# Designing a minibinder against thiosulfate sulfurtransferase

The target is thiosulfate sulfurtransferase from Robiginitomaculum sp.

Target sequence: MLCLQFRHDMKSRHVNVYEAQELLKTTPDMVVLDLRTADEFEMFYIVDAVNLDCESEFFERRINQLDRDVPYLIHCHSGGRSIKVLELFKEHGFKNITHMDGGLREWMHTELPLISNWSI

Starting binder sequence: EEEKEEIRRELIEELIELYDGFREFLKNWRKKGGKTEEEKEEFKEEKEEFKKKFKELYREIIKV

Co-folded model of the target and the binder:
Amino acid sequence: MLCLQFRHDMKSRHVNVYEAQELLKTTPDMVVLDLRTADEFEMFYIVDAVNLDCESEFFERRINQLDRDVPYLIHCHSGGRSIKVLELFKEHGFKNITHMDGGLREWMHTELPLISNWSI
Amino acid sequence: EEEKEEIRRELIEELIELYDGFREFLKNWRKKGGKTEEEKEEFKEEKEEFKKKFKELYREIIKV
């Protein structure tokens, strides 16, 4: 039963951008993984996000170095790229992964806070 | 102050359009194979144009 429970937990948790914001407020150790390219990340990103380009040839190696005990919120531009790699996270033993549906593009349609390296 | 919120929303829509345009620019760049030094320089110049537009728009948003 415990194995079945973990498999259900690994079927991924999906949240919209507002639910993601609330989750970040109530889960202070949650890490945002921004799966867009570095150039996209430079323009805008969620505060404290970590950029890991999921289309990089080094992506699998980099996620293998991540701490499995940490809860992660993953996203990309609109959800297409991040959805494709969700199974890879499960295969690497991640048990607490939340997918933000709508990605950064939907986040930008709200007035929720963003950080930019271009504002300098 | 409701007017300030409407202006801010309109400026955010412009920022989203700028972001979408930049993303398309990056997608087109990624599709290219075998990039020349001239093409790399054009990429840098065009990226700087996006940055200039962003800084101008960002300053307008802060004023509101």

All structures, and all judgments of whether a substitution strengthens, weakens or preserves binding, are computed rather than measured.

## The middle of helix 1 and the interface edges

How does the R23S variant compare with the starting design in affinity?

Result: Predicted affinity matches closely. On binder helix 1, R23 forms a salt bridge with target E40 but lies near the positive target R81. Serine hydrogen-bonds to E40, still touches target H77 and removes the like-charge pairing, so loss and relief may cancel. The starting design stays.

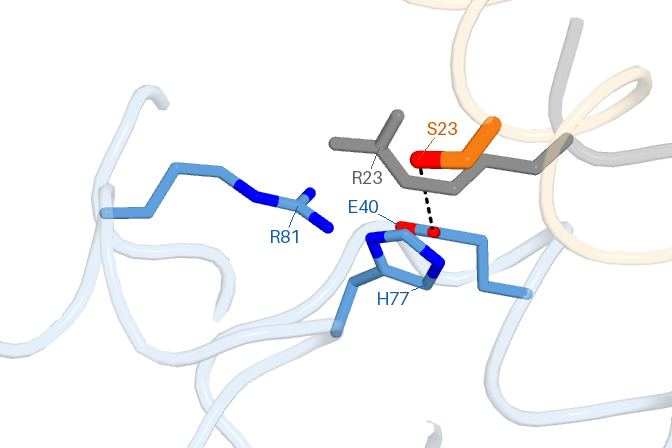
R23S near target E40, H77 and R81, with the old side chain gray, the new one orange and target residues blue. Dashes in these pictures mark polar contacts in a single prediction; only those that persist from model to model count as bonds in the text.

Would ordering E5K with K55V give a better binder?

Result: No, a worse one is predicted. Binder E5 on helix 1 sits near the like-charged target E111, while K55 on helix 2 grazes target W118 and I120. The variant cannot be placed reliably on the target, leaving the cause unclear. Neither substitution is kept.

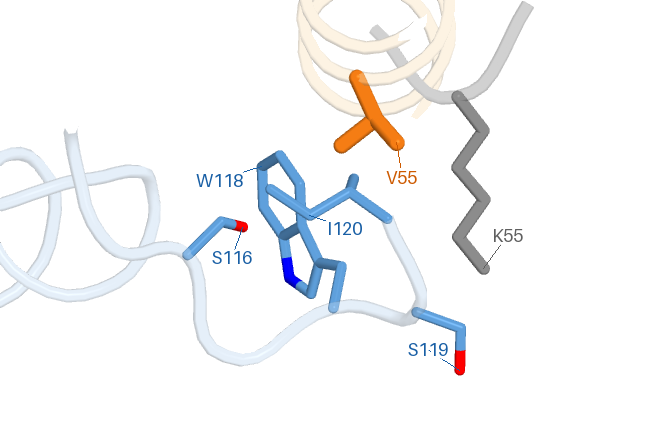
K55V beside target W118 and I120.

Does the F22Y variant bind more tightly or more loosely?

Result: Neither; it is predicted to bind about as well. Binder F22 rests against target D39, M43 and W118. Tyrosine retains the aromatic ring and the last two contacts, which may be enough. F22 stays.

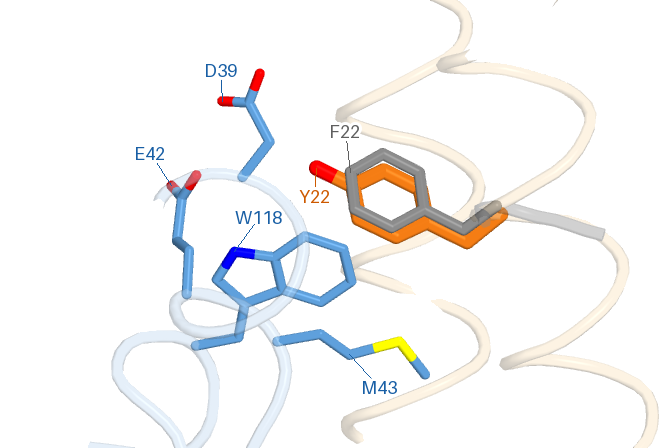
F22Y among target D39, E42, M43 and W118.

Is the binder improved by Y19W?

Result: It appears not; predicted binding worsens. Binder Y19 hydrogen-bonds to target R36 and H77 and lies against M43, H77 and M108. The variant has no dependable modelled placement, perhaps because tryptophan is too bulky here, and is dropped.

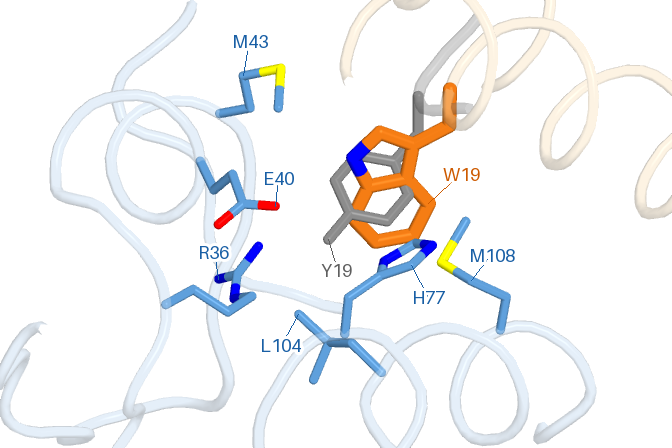
Y19W among target R36, M43, H77 and M108.

Is binding worse or better with D20N and F22H?

Result: Far worse, by prediction. Asparagine removes the charge behind binder D20's salt bridge to target R105, and histidine puts a more polar ring beside target M43 and W118. No reliable complex emerges, and this variant alone cannot divide the blame. Both are discarded.

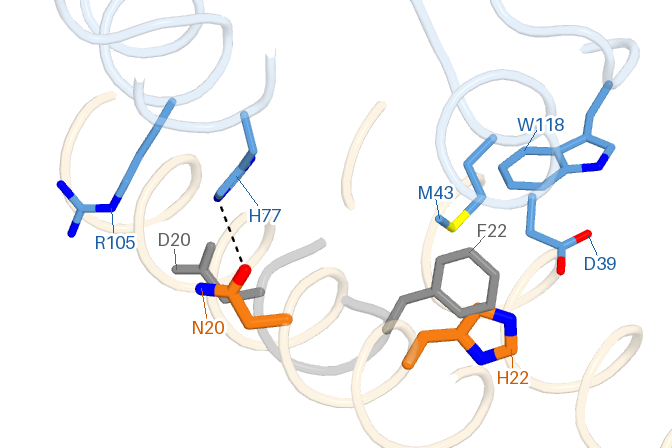
D20N and F22H with target D39, M43, H77, R105 and W118.

Any binding benefit from F22H alone?

Result: None; it is a predicted liability. Placement is again uncertain. Since tyrosine is tolerated, the target surface at M43 and W118 seems to prefer a larger, more hydrophobic ring than histidine. The loss is smaller than with the pair, suggesting D20N adds harm. F22 stays.

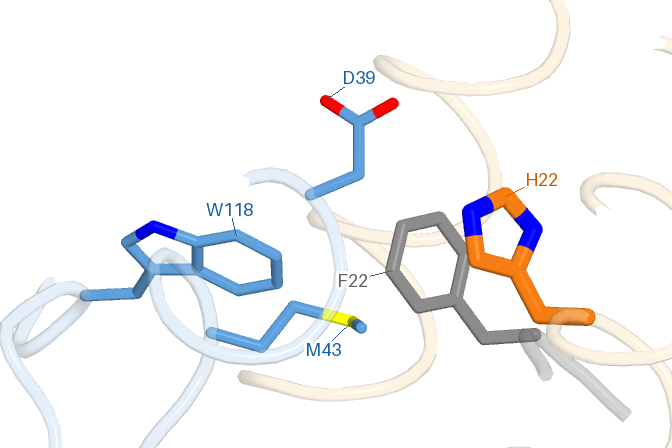
F22H beside target D39, M43 and W118.

## The target patch around F44 and M108

How does the variant with E3I and L15M compare in affinity with the best design so far?

Result: It is predicted to outperform that design. Binder position 3 has no lasting target contact either way. Position 15, also on helix 1, moves from target F44 to M108, while binder I12 gains contact with target E111 and binder E13 hydrogen-bonds to target H109. Flexible methionine may help the helix settle, though neither substitution is tested alone. Both are carried forward.

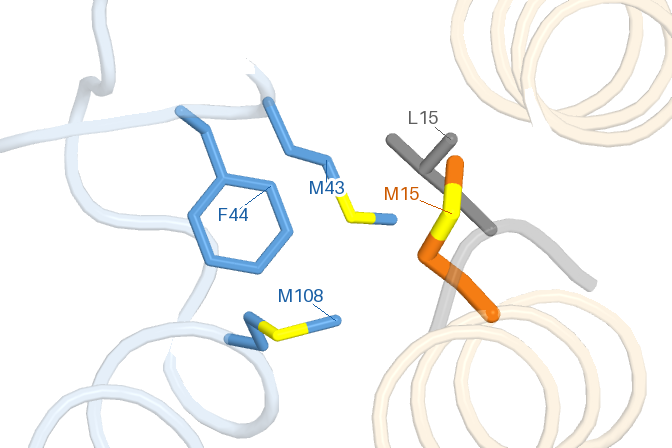
L15M near target M43, F44 and M108.

Would adding Y19A give a better binder?

Result: Yes, a far better one is predicted. Alanine gives up tyrosine's hydrogen bond to target R36 and its contacts with M43 and H77, but still touches F44 and M108. Nearby, binder F22 gains contact with target E40 and binder R30 with target E55, while binder R23 loses its salt bridge to E40. With tryptophan harmful and alanine helpful, the likely explanation is crowding: a small side chain may let helix 1 seat better. Y19A joins E3I and L15M in the best design so far.

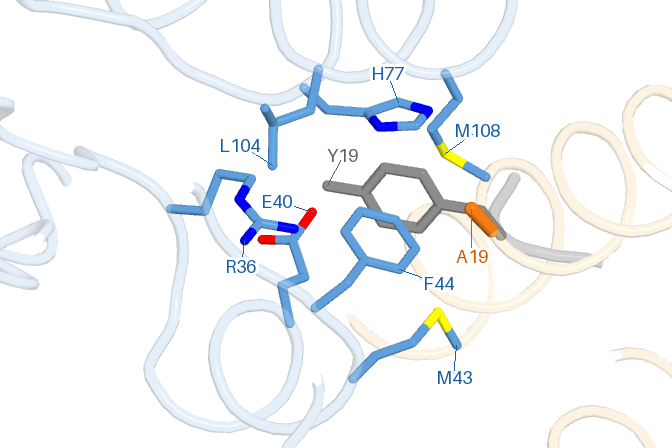
Y19A among target R36, M43, F44, H77 and M108.

## Helix 2 and the target loop around W118

Does the variant with E49K and F54W bind more tightly or more loosely?

Result: Neither; computed binding is about the same. Binder position 49 makes no consistent target contact. F54 lies against target M43, S116, W118 and S119; tryptophan also reaches F44 and M108 and hydrogen-bonds to both serines. However, binder M15 loses target M108. The pair is not adopted.

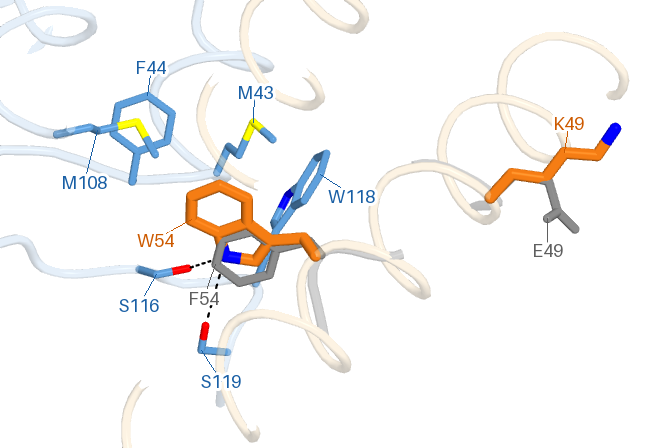
E49K and F54W with target M43, F44, M108, S116, W118 and S119.

Is the binder improved by F54W alone?

Result: It appears not; predicted binding hardly changes. Tryptophan again hydrogen-bonds to target S116 and S119 and reaches M108 as binder M15 loses it. The larger ring may simply trade one contact for another. F54 stays.

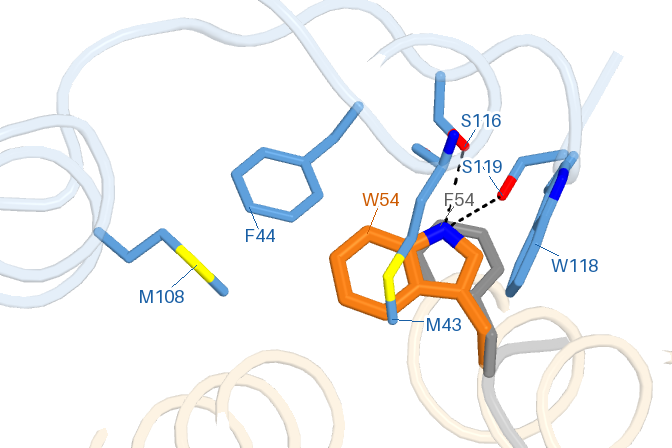
F54W among target M43, F44, M108, S116, W118 and S119.

## Charged positions in and around the interface

Is binding worse or better with R23E and K27E?

Result: Worse, as modelled. In the best design so far, binder R23 forms a salt bridge with target E55. Glutamate pairs with target R81 instead but sits near the negative E40, a possible source of repulsion. Binder position 27 has no stable contact either way, though its charge reversal could contribute. Neither is kept.

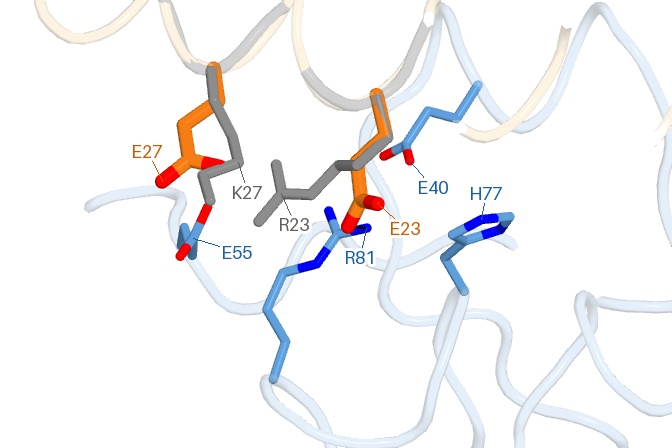
R23E and K27E with target E40, E55, H77 and R81.

Any binding benefit from E13K with R30Q?

Result: None; the pair is a predicted liability. Binder position 13 loses its hydrogen bond to target H109. Position 30 loses its salt bridge to target E55 and only brushes T37, and binder R23 loses its bridge to E55 too. Polar contacts toward either end of helix 1 could account for the decline. Both substitutions are dropped.

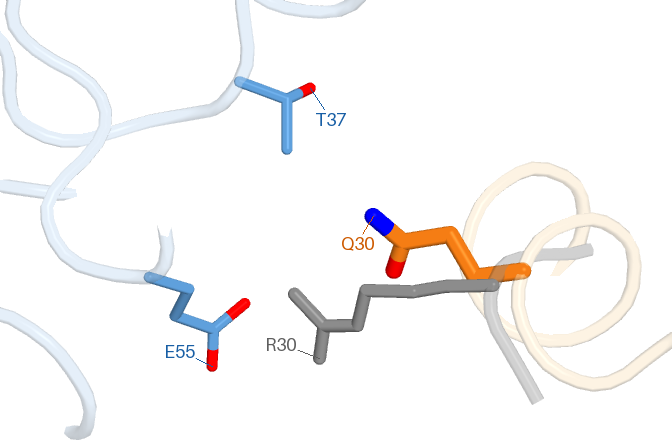
R30Q near target T37 and E55.

How does the variant with D20S and R59E compare with the best design so far?

Result: Its predicted affinity falls short. Serine keeps binder D20's hydrogen bond to target H77 but loses both packing and the salt bridge with R105. That is a plausible cause, although R59E on helix 2, which has no regular target contact, cannot be excluded. The pair is set aside.

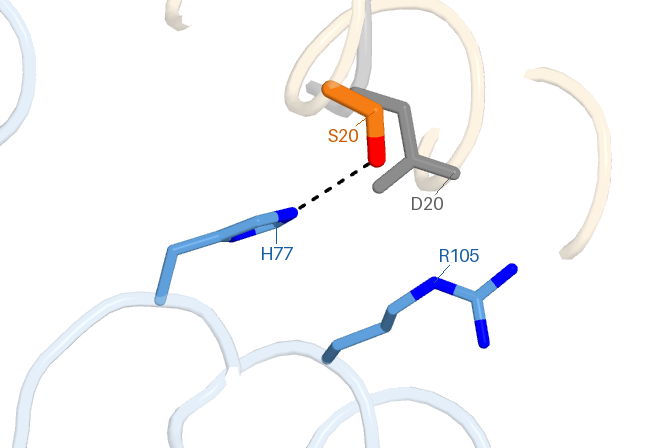
D20S beside target H77 and R105.

Would ordering R59Y give a better binder?

Result: No, a worse one is expected. Neither side chain engages the target steadily, so direct contacts do not explain this. Binder F22 and F50 both lose target W118, hinting at an indirect shift. R59 stays.

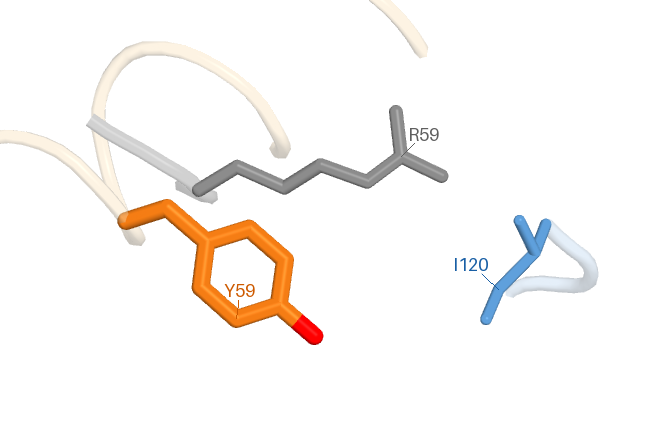
R59Y with target I120.

## The target surface from D39 to F44 and its neighbors

Does the variant with R23Y and F54L bind more tightly or more loosely?

Result: Far more loosely, by prediction. Tyrosine keeps binder R23's contacts with target E40, H77 and R81 but cannot form the salt bridge to E55. Leucine touches target M43 and F44 while losing S116, W118 and S119. Either loss could matter, and neither substitution is kept.

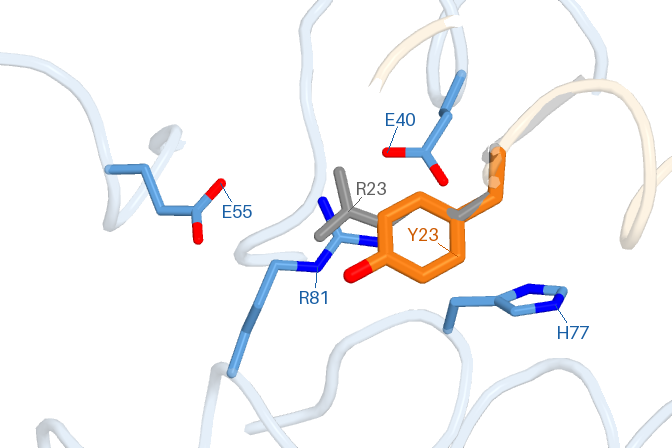
R23Y among target E40, E55, H77 and R81.

Is the binder improved by F54M?

Result: It appears not; predicted binding worsens sharply. Like leucine, methionine contacts target M43 and F44 but leaves the loop residues S116, W118 and S119. Phenylalanine and tryptophan both reach that loop, suggesting it takes a broad aromatic side chain to hold it. F54 stays.

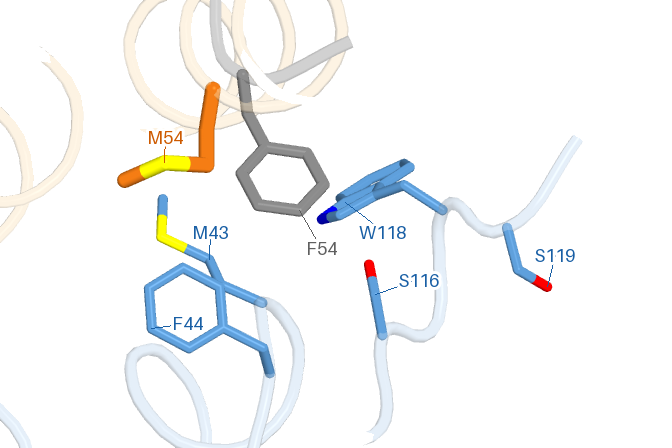
F54M among target M43, F44, S116, W118 and S119.

Is binding worse or better with F22T and K47R?

Result: Much worse, as computed. Binder F22 spans target D39, E40, M43 and W118, whereas threonine reaches only M43. On helix 2, arginine keeps K47's salt bridge to target D39 and touches M43 but loses the bridge to E42. Losing the ring fits the earlier F22H result, though K47R may share the blame. Both are discarded.

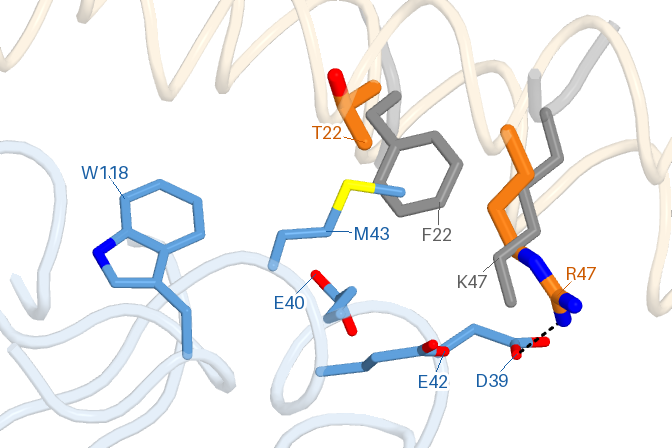
F22T and K47R with target D39, E40, E42, M43 and W118.

Any binding benefit from L26M?

Result: None; it is a large predicted liability. Both side chains touch target D39 from helix 1, so that contact does not explain the drop. Binder R23 loses its packing against target H77, and binder R30 against target E55; leucine's branched shape may help position this stretch. L26 stays.

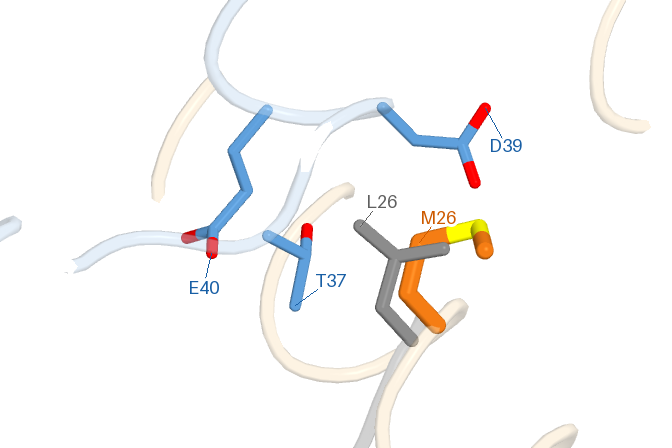
L26M near target T37, D39 and E40.

## The target's H77 and R105

How does the D20E variant compare with the best design so far?

Result: Its predicted affinity falls far short. Glutamate preserves the hydrogen bond to target H77 and the salt bridge to R105, but its packing moves from R105 to H77. Binder F22, R23 and R30 lose packing against target E40, H77 and E55, respectively. The longer side chain may displace helix 1 despite carrying the same charge. D20 stays.

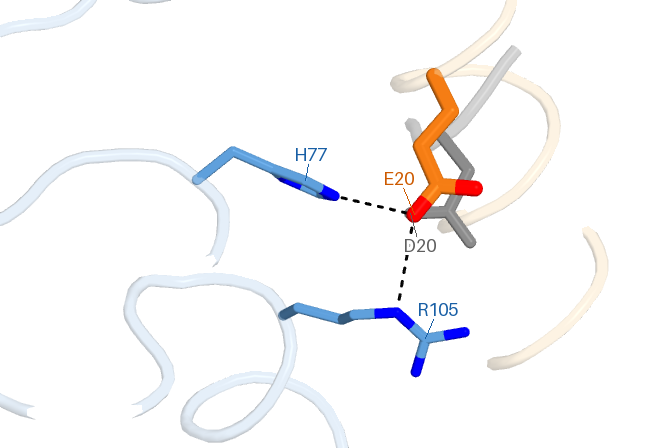
D20E beside target H77 and R105.

## The whole interface

The best design overall carries E3I, L15M and Y19A. It is predicted to bind far better than the start, with a confidently modelled interface.

Final binder sequence: EEIKEEIRRELIEEMIELADGFREFLKNWRKKGGKTEEEKEEFKEEKEEFKKKFKELYREIIKV

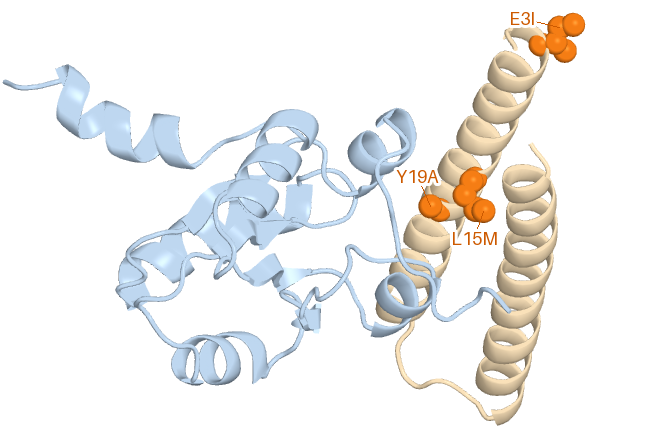
The final complex, with the target pale blue, the binder pale orange and the E3I, L15M and Y19A side chains as orange spheres.

On binder helix 1, the predictions favor a small residue at position 19, facing target F44 and M108. Methionine at 15 accompanies a gain, though its share cannot be separated from E3I. They also favor aromatic rings against target M43 and W118: phenylalanine or tyrosine at binder position 22, and phenylalanine or tryptophan at 54.

Around this core, the favored binder keeps aspartate at 20 for target H77 and R105, and leucine at 26 against target D39. It pairs R23 and R30 with target E55, K47 with target D39 and E42, and E13 with target H109. Support for these four positions comes from paired substitutions, and serine at 23 is tolerated in the starting design.

The predictions argue against bulk at binder position 19, histidine at 22, methionine at 26 or 54, glutamate at 20 and tyrosine at 59. Less directly, they discourage removing the charge at 20, removing the ring at 22, or making 23 and 27 acidic together.